The target was a bacterial transcriptional regulator.

Target sequence: MARIRKALPHVPAERTLKVISGRWKVFILYYLRREPHRLSALRKIVPAVSTKVLVQQLRELEEHGIVKREVFAEVPPRVEYSLTRLGTTLGPLLDELCSWGKRHADAVAD

Starting binder sequence: SPVEEALRRYTPDEVAKIFIEAGLLEPLVEAIIDLEDSDDPKAIEAARQLYKKIIEEGYKDRAEEIIKAYNERHAAERAAAAQ

The structures and binding effects described here, however plausible, were computed and not measured.

For this binder, Ile33Trp/Glu36Met/His74Arg was predicted to help binding. In the binder's third helix, Ile33 had touched the target's Val71, and the larger Trp33 reached Val79 as well. Glu36 had formed a salt bridge with target Arg38 and a hydrogen bond to the Val79 backbone; Met36 gave these up and lay against Pro76. In the fifth helix, His74 had only grazed target Arg69, whereas Arg74 paired with the oppositely charged Glu62. Wider nonpolar coverage and the new salt bridge may have outweighed the losses, though no mutation could be credited alone. All three were carried forward as the running best.

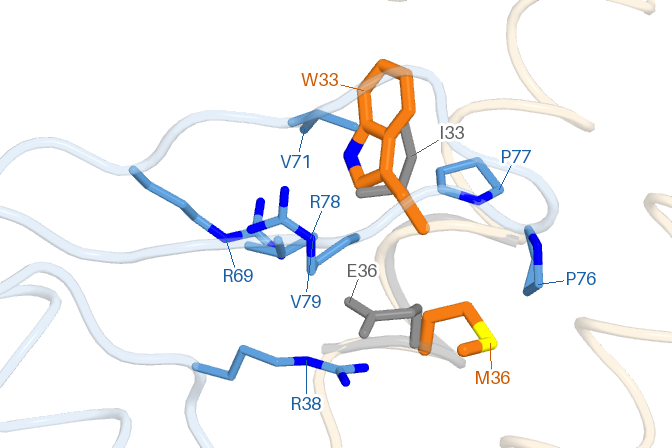
Glu36Met and Ile33Trp, with old side chains in gray, new ones in orange, and target residues including Arg38, Val71, Pro76 and Val79 in blue. Only one of the repeated predictions is pictured each time, with dashes for its possible hydrogen bonds; only those that persist from model to model count as bonds in the text.

On the matter of Tyr70Phe, predicted binding suffered greatly. Tyr70, in the binder's fifth helix, had hydrogen-bonded to target Arg69 while resting against Val71. With phenylalanine, the binder could not be placed reliably on the target. Only the hydroxyl had been removed, which suggested that its hydrogen bond mattered. Tyr70 stayed.

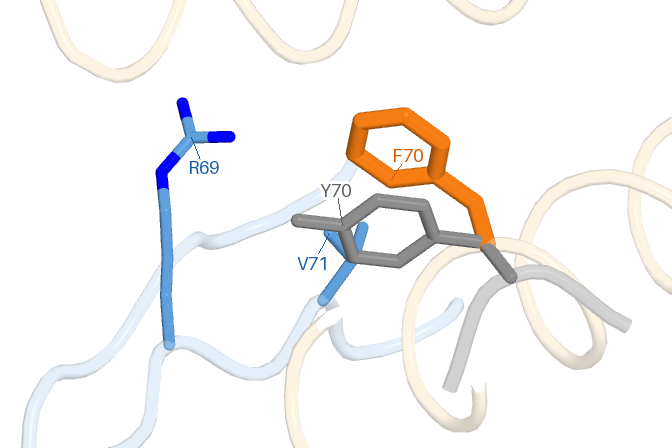
Tyr70Phe laid onto the earlier design's pose, beside target Arg69 and Val71.

Ile67Val rendered the binder, relative to the running best, far less potent at binding the modelled target. Ile67, also in the fifth helix, had spanned target Val71, Ala73 and Pro77. Valine, a carbon shorter, no longer reached Pro77. The binder's Trp33 traded Val79 for Pro77, and its Tyr51 lost Pro76. The full length of isoleucine seemed necessary to fill this nonpolar space, and it was retained.

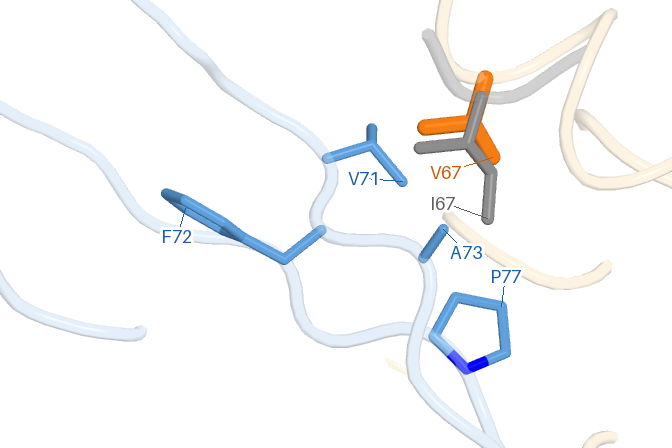
Ile67Val with target Val71, Phe72, Ala73 and Pro77.

In this binder, Trp33Arg was predicted to hinder binding severely. The tryptophan had covered target Val71 and Val79, and with arginine no dependable complex emerged. A flexible, charged side chain was probably a poor cover for the valines, particularly near the target's own positive Arg69. The mutation was dropped.

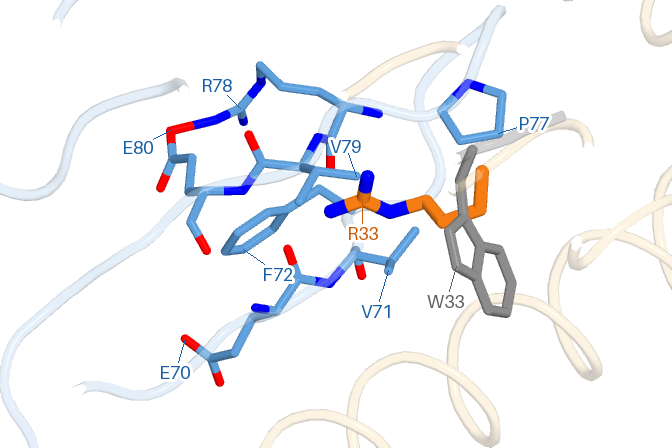
Trp33Arg superimposed on the earlier design's pose, near target Val71, Pro77 and Val79.

As for Glu21Lys, predicted binding improved. Neither glutamate nor lysine at this position in the binder's second helix kept any consistent contact with the target, so the contacts did not explain the gain. An effect of the charge reversal on the binder's own fold was conceivable but untested. Lys21 joined the running best.

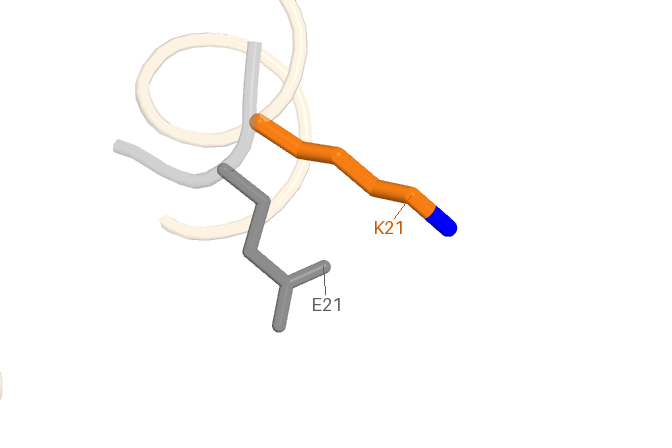
Glu21Lys, with no target residue near enough to be drawn.

Glu64Asp left the binder about as potent as the running best in the predictions. Glu64, in the fifth helix, had leaned on target Ala73, which the shorter aspartate only brushed. The binder's Ile32 also lost touch with Pro77. With the negative charge preserved, the looser fit appeared tolerable, but it offered no advantage and Glu64 stayed.

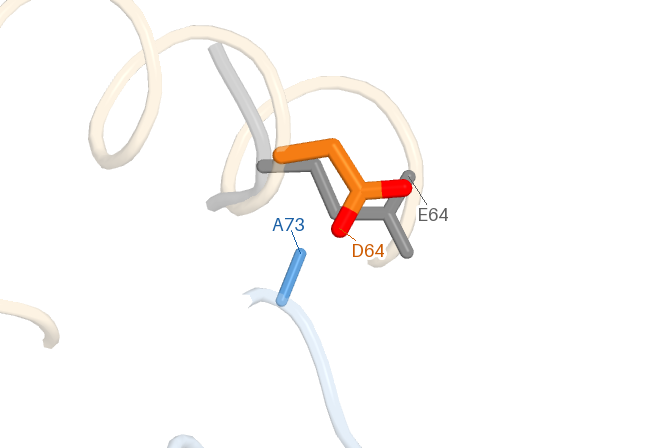
Glu64Asp beside target Ala73.

For this binder, Ile32Leu was expected to hinder binding heavily. Ile32, in the third helix, had sat against target Pro77, and the leucine variant had no trustworthy placement. The two side chains share size and nonpolar character but branch at different carbons, so shape probably mattered, either against the proline or within the binder. Isoleucine was kept.

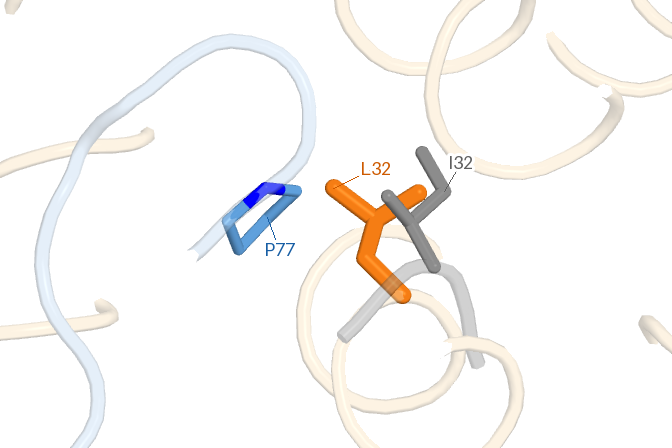
Ile32Leu beside target Pro77.

In the case of Trp33Met, computed binding suffered. Methionine held on to target Val71 but did not reach Val79, and the binder's Asp39 shifted from Thr51 toward Ser40. Being nonpolar, methionine apparently suited the site better than arginine had, yet it lacked the broad ring that covered both valines. Trp33 remained.

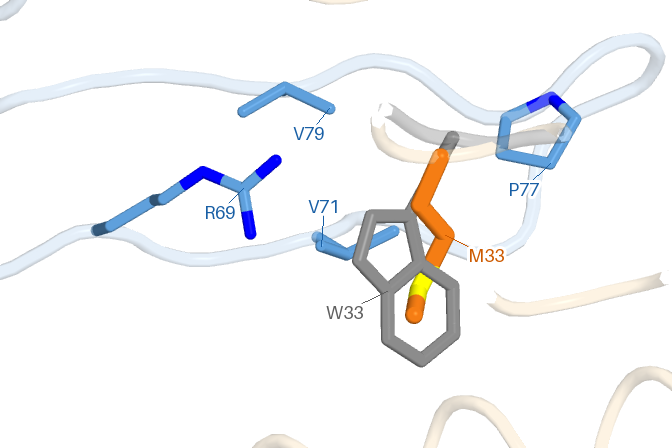
Trp33Met with target Arg69, Val71, Pro77 and Val79.

Glu64Met made the binder less potent than the running best at binding the target, as predicted. Methionine met target Ala73 just as glutamate had, so the contacts gave no reason for the decline. Since aspartate had been tolerated, an acidic or polar group may have been preferable here. The mutation was discarded.

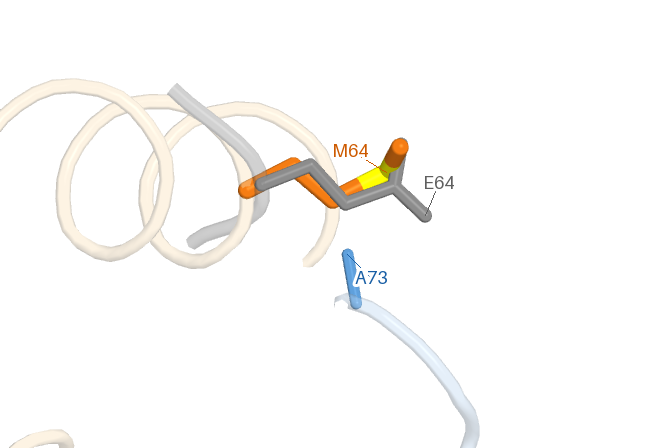
Glu64Met next to target Ala73.

In this binder, Ile55Phe was predicted to hinder binding greatly. Ile55, in the fourth helix, had touched target Val75, and phenylalanine did the same. The rigid ring may have fitted poorly among its neighbors, but the contacts themselves did not account for so large a loss. Ile55 stayed.

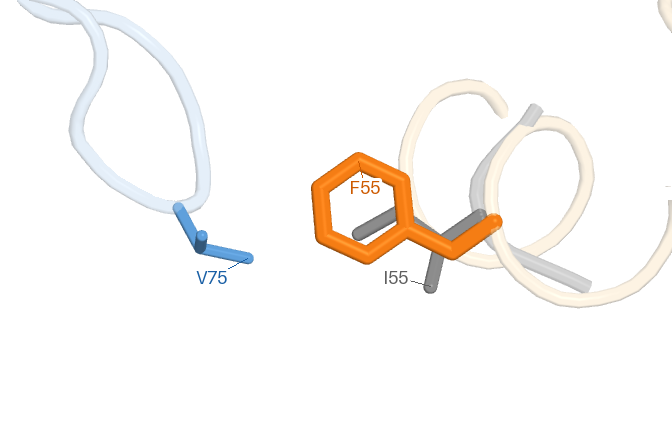
Ile55Phe beside target Val75.

On the matter of Asp37Thr/Ile55Leu/Tyr70Trp, predicted binding suffered badly. Asp37, in the loop after the binder's third helix, had formed a salt bridge with target Arg69, hydrogen-bonded to Tyr81 and lain against Val79. Threonine lacked the charge for that bridge, leucine reshaped the side chain facing Val75, and tryptophan removed the tyrosine hydroxyl that also engaged Arg69. No reliable complex was obtained. Disturbing Arg69's partners together was a plausible cause, but the mutations could not be separated, and none was kept.

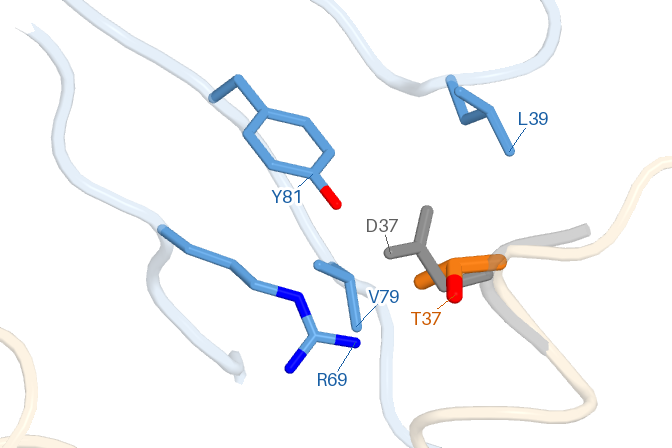
Asp37Thr laid onto the earlier design's pose, with target Leu39, Arg69, Val79 and Tyr81.

Ser38Tyr rendered the binder less potent in modelled binding than the running best. Ser38, in the same loop, had grazed target Leu39, and tyrosine merely grazed Thr51 instead. Around it, the binder's Asp37 lost its close fit with Tyr81, Asp39 its hydrogen bond to Thr51, and Ile32 its contact with Pro77. The bulky ring seemed to unsettle the loop while adding little, so serine was retained.

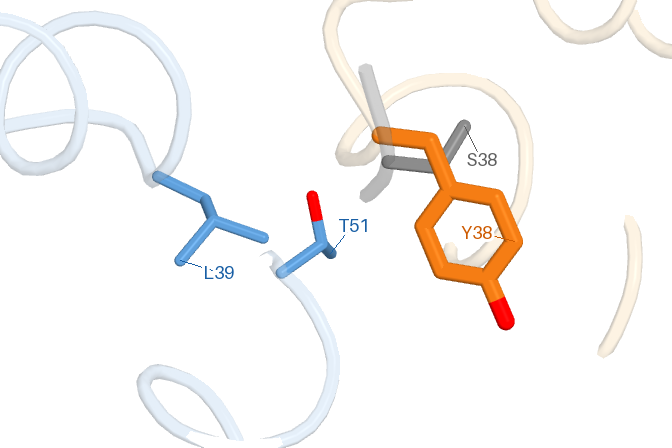
Ser38Tyr with target Leu39 and Thr51.

For this binder, Glu64Gln/Tyr70Phe/Arg74Asn was computed to hinder binding sharply. Gln64 scarcely reached target Ala73, and Phe70 kept Val71 but could not hydrogen-bond to Arg69. Asn74 exchanged the Glu62 salt bridge for a hydrogen bond to the Arg69 backbone. Elsewhere, the binder's Asp37 lost its bridge to Arg69 and bonded to the Leu39 backbone, its Asp39 left Thr51, and its Arg78 met Thr84. Tyr70Phe had been very damaging alone and might have sufficed here, leaving the effects of the other two uncertain. All were dropped.

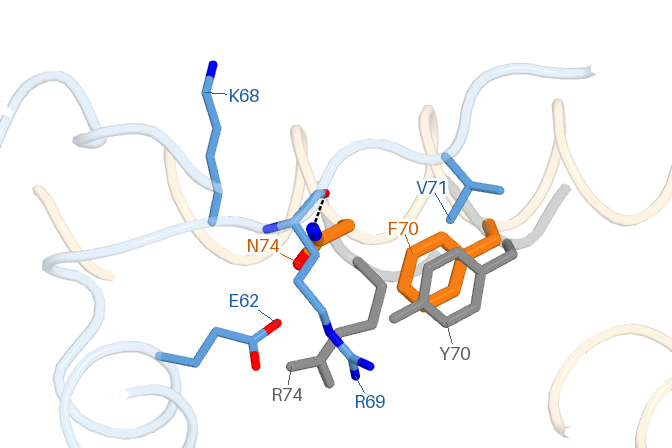
Tyr70Phe and Arg74Asn with target Glu62, Lys68, Arg69 and Val71.

With Asn71Trp, predicted binding suffered greatly. Asn71, in the binder's fifth helix, had hydrogen-bonded to the backbone of target Val71. The tryptophan variant found no convincing position on the target. A small amide suits an exposed strand backbone, and the large ring probably both broke that bond and crowded the site. Asn71 stayed.

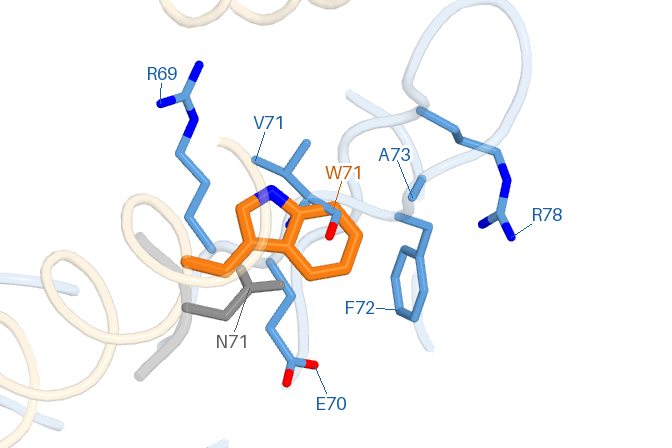
Asn71Trp superimposed on the earlier design's pose, near target Arg69, Glu70, Val71 and Phe72.

Met36Ser rendered the binder, relative to the running best, more potent in predicted binding. Serine preserved methionine's contact with target Pro76 and added a hydrogen bond to the Pro77 backbone. The binder's Trp33 now reached Pro77 and its Asp39 settled against Ser40 and Arg43, although Tyr51 lost Pro76 and Ile55 lost Val75. A small polar residue seemed to let the helix nestle against this proline-rich loop. Ser36 was carried forward.

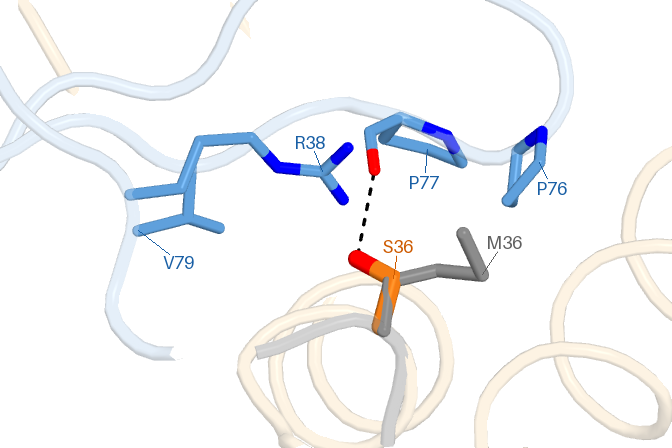
Met36Ser with target Arg38, Pro76, Pro77 and Val79.

In this binder, Arg48Ile was expected to hinder binding. Arg48, in the fourth helix, had lain along target Pro76 and hydrogen-bonded to the Val75 backbone. Isoleucine kept the proline contact but had no side-chain donor for that bond. The binder's Tyr51 regained Pro76, while its Tyr70 lost the bond to Arg69. Nonpolar contact alone apparently fell short here, and Arg48 was retained.

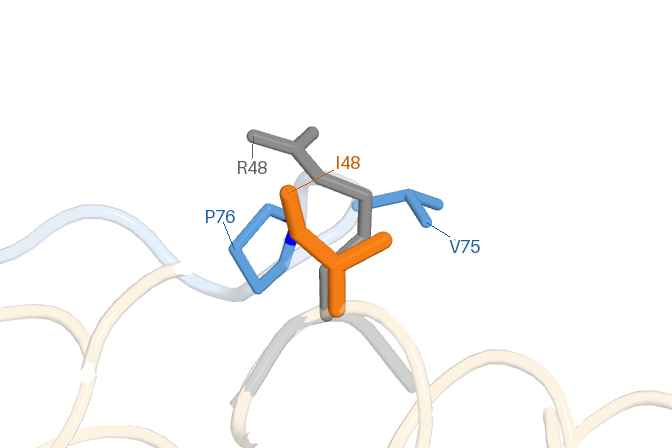
Arg48Ile with target Val75 and Pro76.

As for Tyr70Leu, computed binding suffered severely. Leucine offered neither the hydrogen bond to target Arg69 nor the ring that had rested on Val71, and the binder could not be positioned with confidence. Together with the phenylalanine result, this suggested that a nonpolar side chain was not enough. Tyr70 stayed.

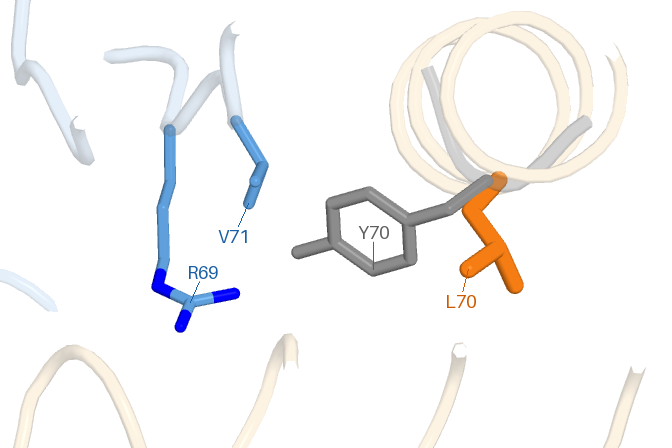
Tyr70Leu with target Arg69 and Val71.

Tyr51Glu left the binder far less potent than the running best in the predictions. Tyr51, in the fourth helix, had lain across target Val75 and Pro77, and glutamate yielded no dependable complex. Aromatic rings stack well on proline, whereas a carboxylate is costly to bury and might also have been repelled by target Glu74. Tyrosine was kept.

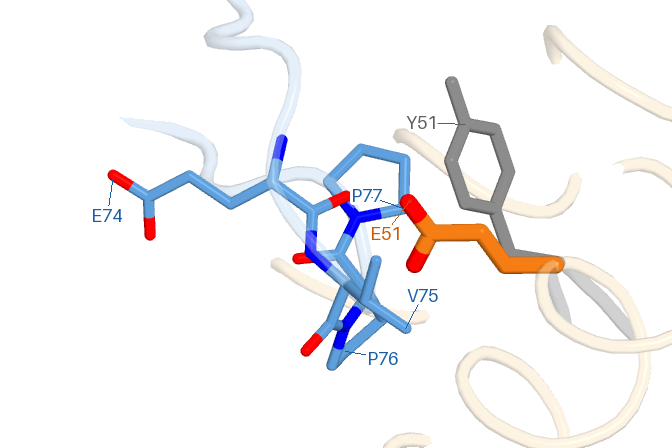
Tyr51Glu laid onto the earlier design's pose, with target Glu74, Val75, Pro76 and Pro77.

For this binder, Trp33His/Arg48Val/Asn71Tyr was predicted to hinder binding greatly. Histidine put a smaller, more polar ring where tryptophan had covered target Val71, Pro77 and Val79. Valine removed the donor to the Val75 backbone, and tyrosine replaced the amide bonded to the Val71 backbone. The variant could not be placed reliably. Other substitutions at each position had already been unfavorable, so the loss could not be assigned to any one mutation, and none was adopted.

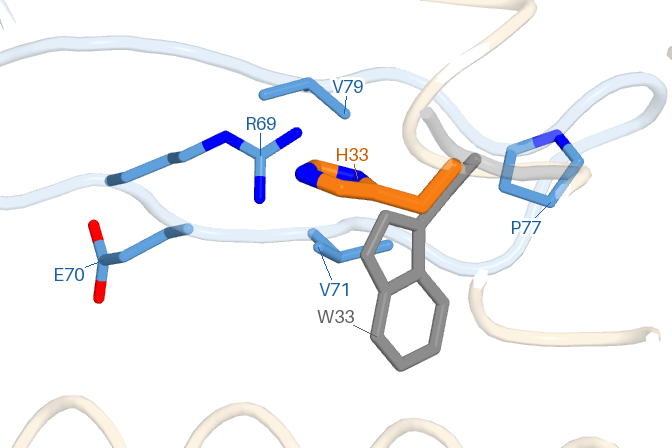
Trp33His superimposed on the earlier design's pose, with target Arg69, Val71, Pro77 and Val79.

The best design overall carried Glu21Lys/Ile33Trp/Glu36Ser/His74Arg. It was predicted to bind far better than the starting binder, with a confidently modelled interface.

Final binder sequence: SPVEEALRRYTPDEVAKIFIKAGLLEPLVEAIWDLSDSDDPKAIEAARQLYKKIIEEGYKDRAEEIIKAYNERRAAERAAAAQ

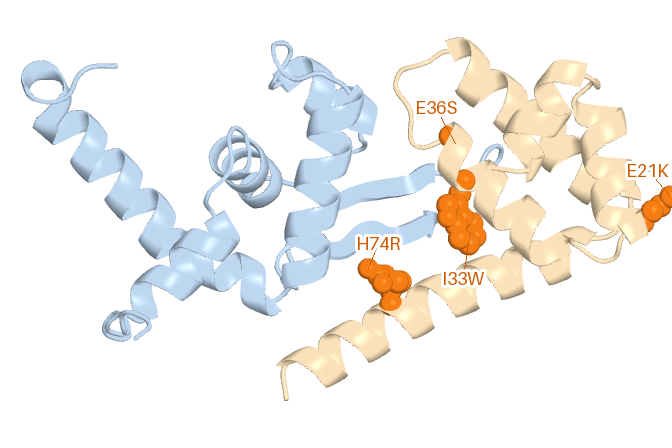
The whole final complex, with the target pale blue, the binder pale orange, and side chains that differ from the start as orange spheres.

The predictions favored a binder that closely covered the target's nonpolar strand and loop surface from Val71 to Val79. On the binder, this called for a broad ring at Trp33, an aromatic side chain at Tyr51, and isoleucine's particular shape at Ile32 and Ile67. Backbone groups along the same stretch of target were met by the binder's small Ser36, long Arg48 and amide-bearing Asn71.

Beside that patch, the favored design answered target Arg69 with Asp34, Asp37 and the hydroxyl of Tyr70. Its Asp39 paired with target Arg43 and its Arg74 with Glu62, although the three aspartates and Arg74 were never tested singly. Position 64 accepted either acidic residue, and Lys21 was preferred for reasons the interface did not reveal.

The predictions disfavored charge at binder positions 33 and 51, large rings at 38, 55 and 71, and nonpolar replacements for Arg48, Glu64 or Tyr70. Even conservative swaps called for caution, since losing Tyr70's hydroxyl, shortening Ile67 or moving Ile32's branch each carried a large predicted cost.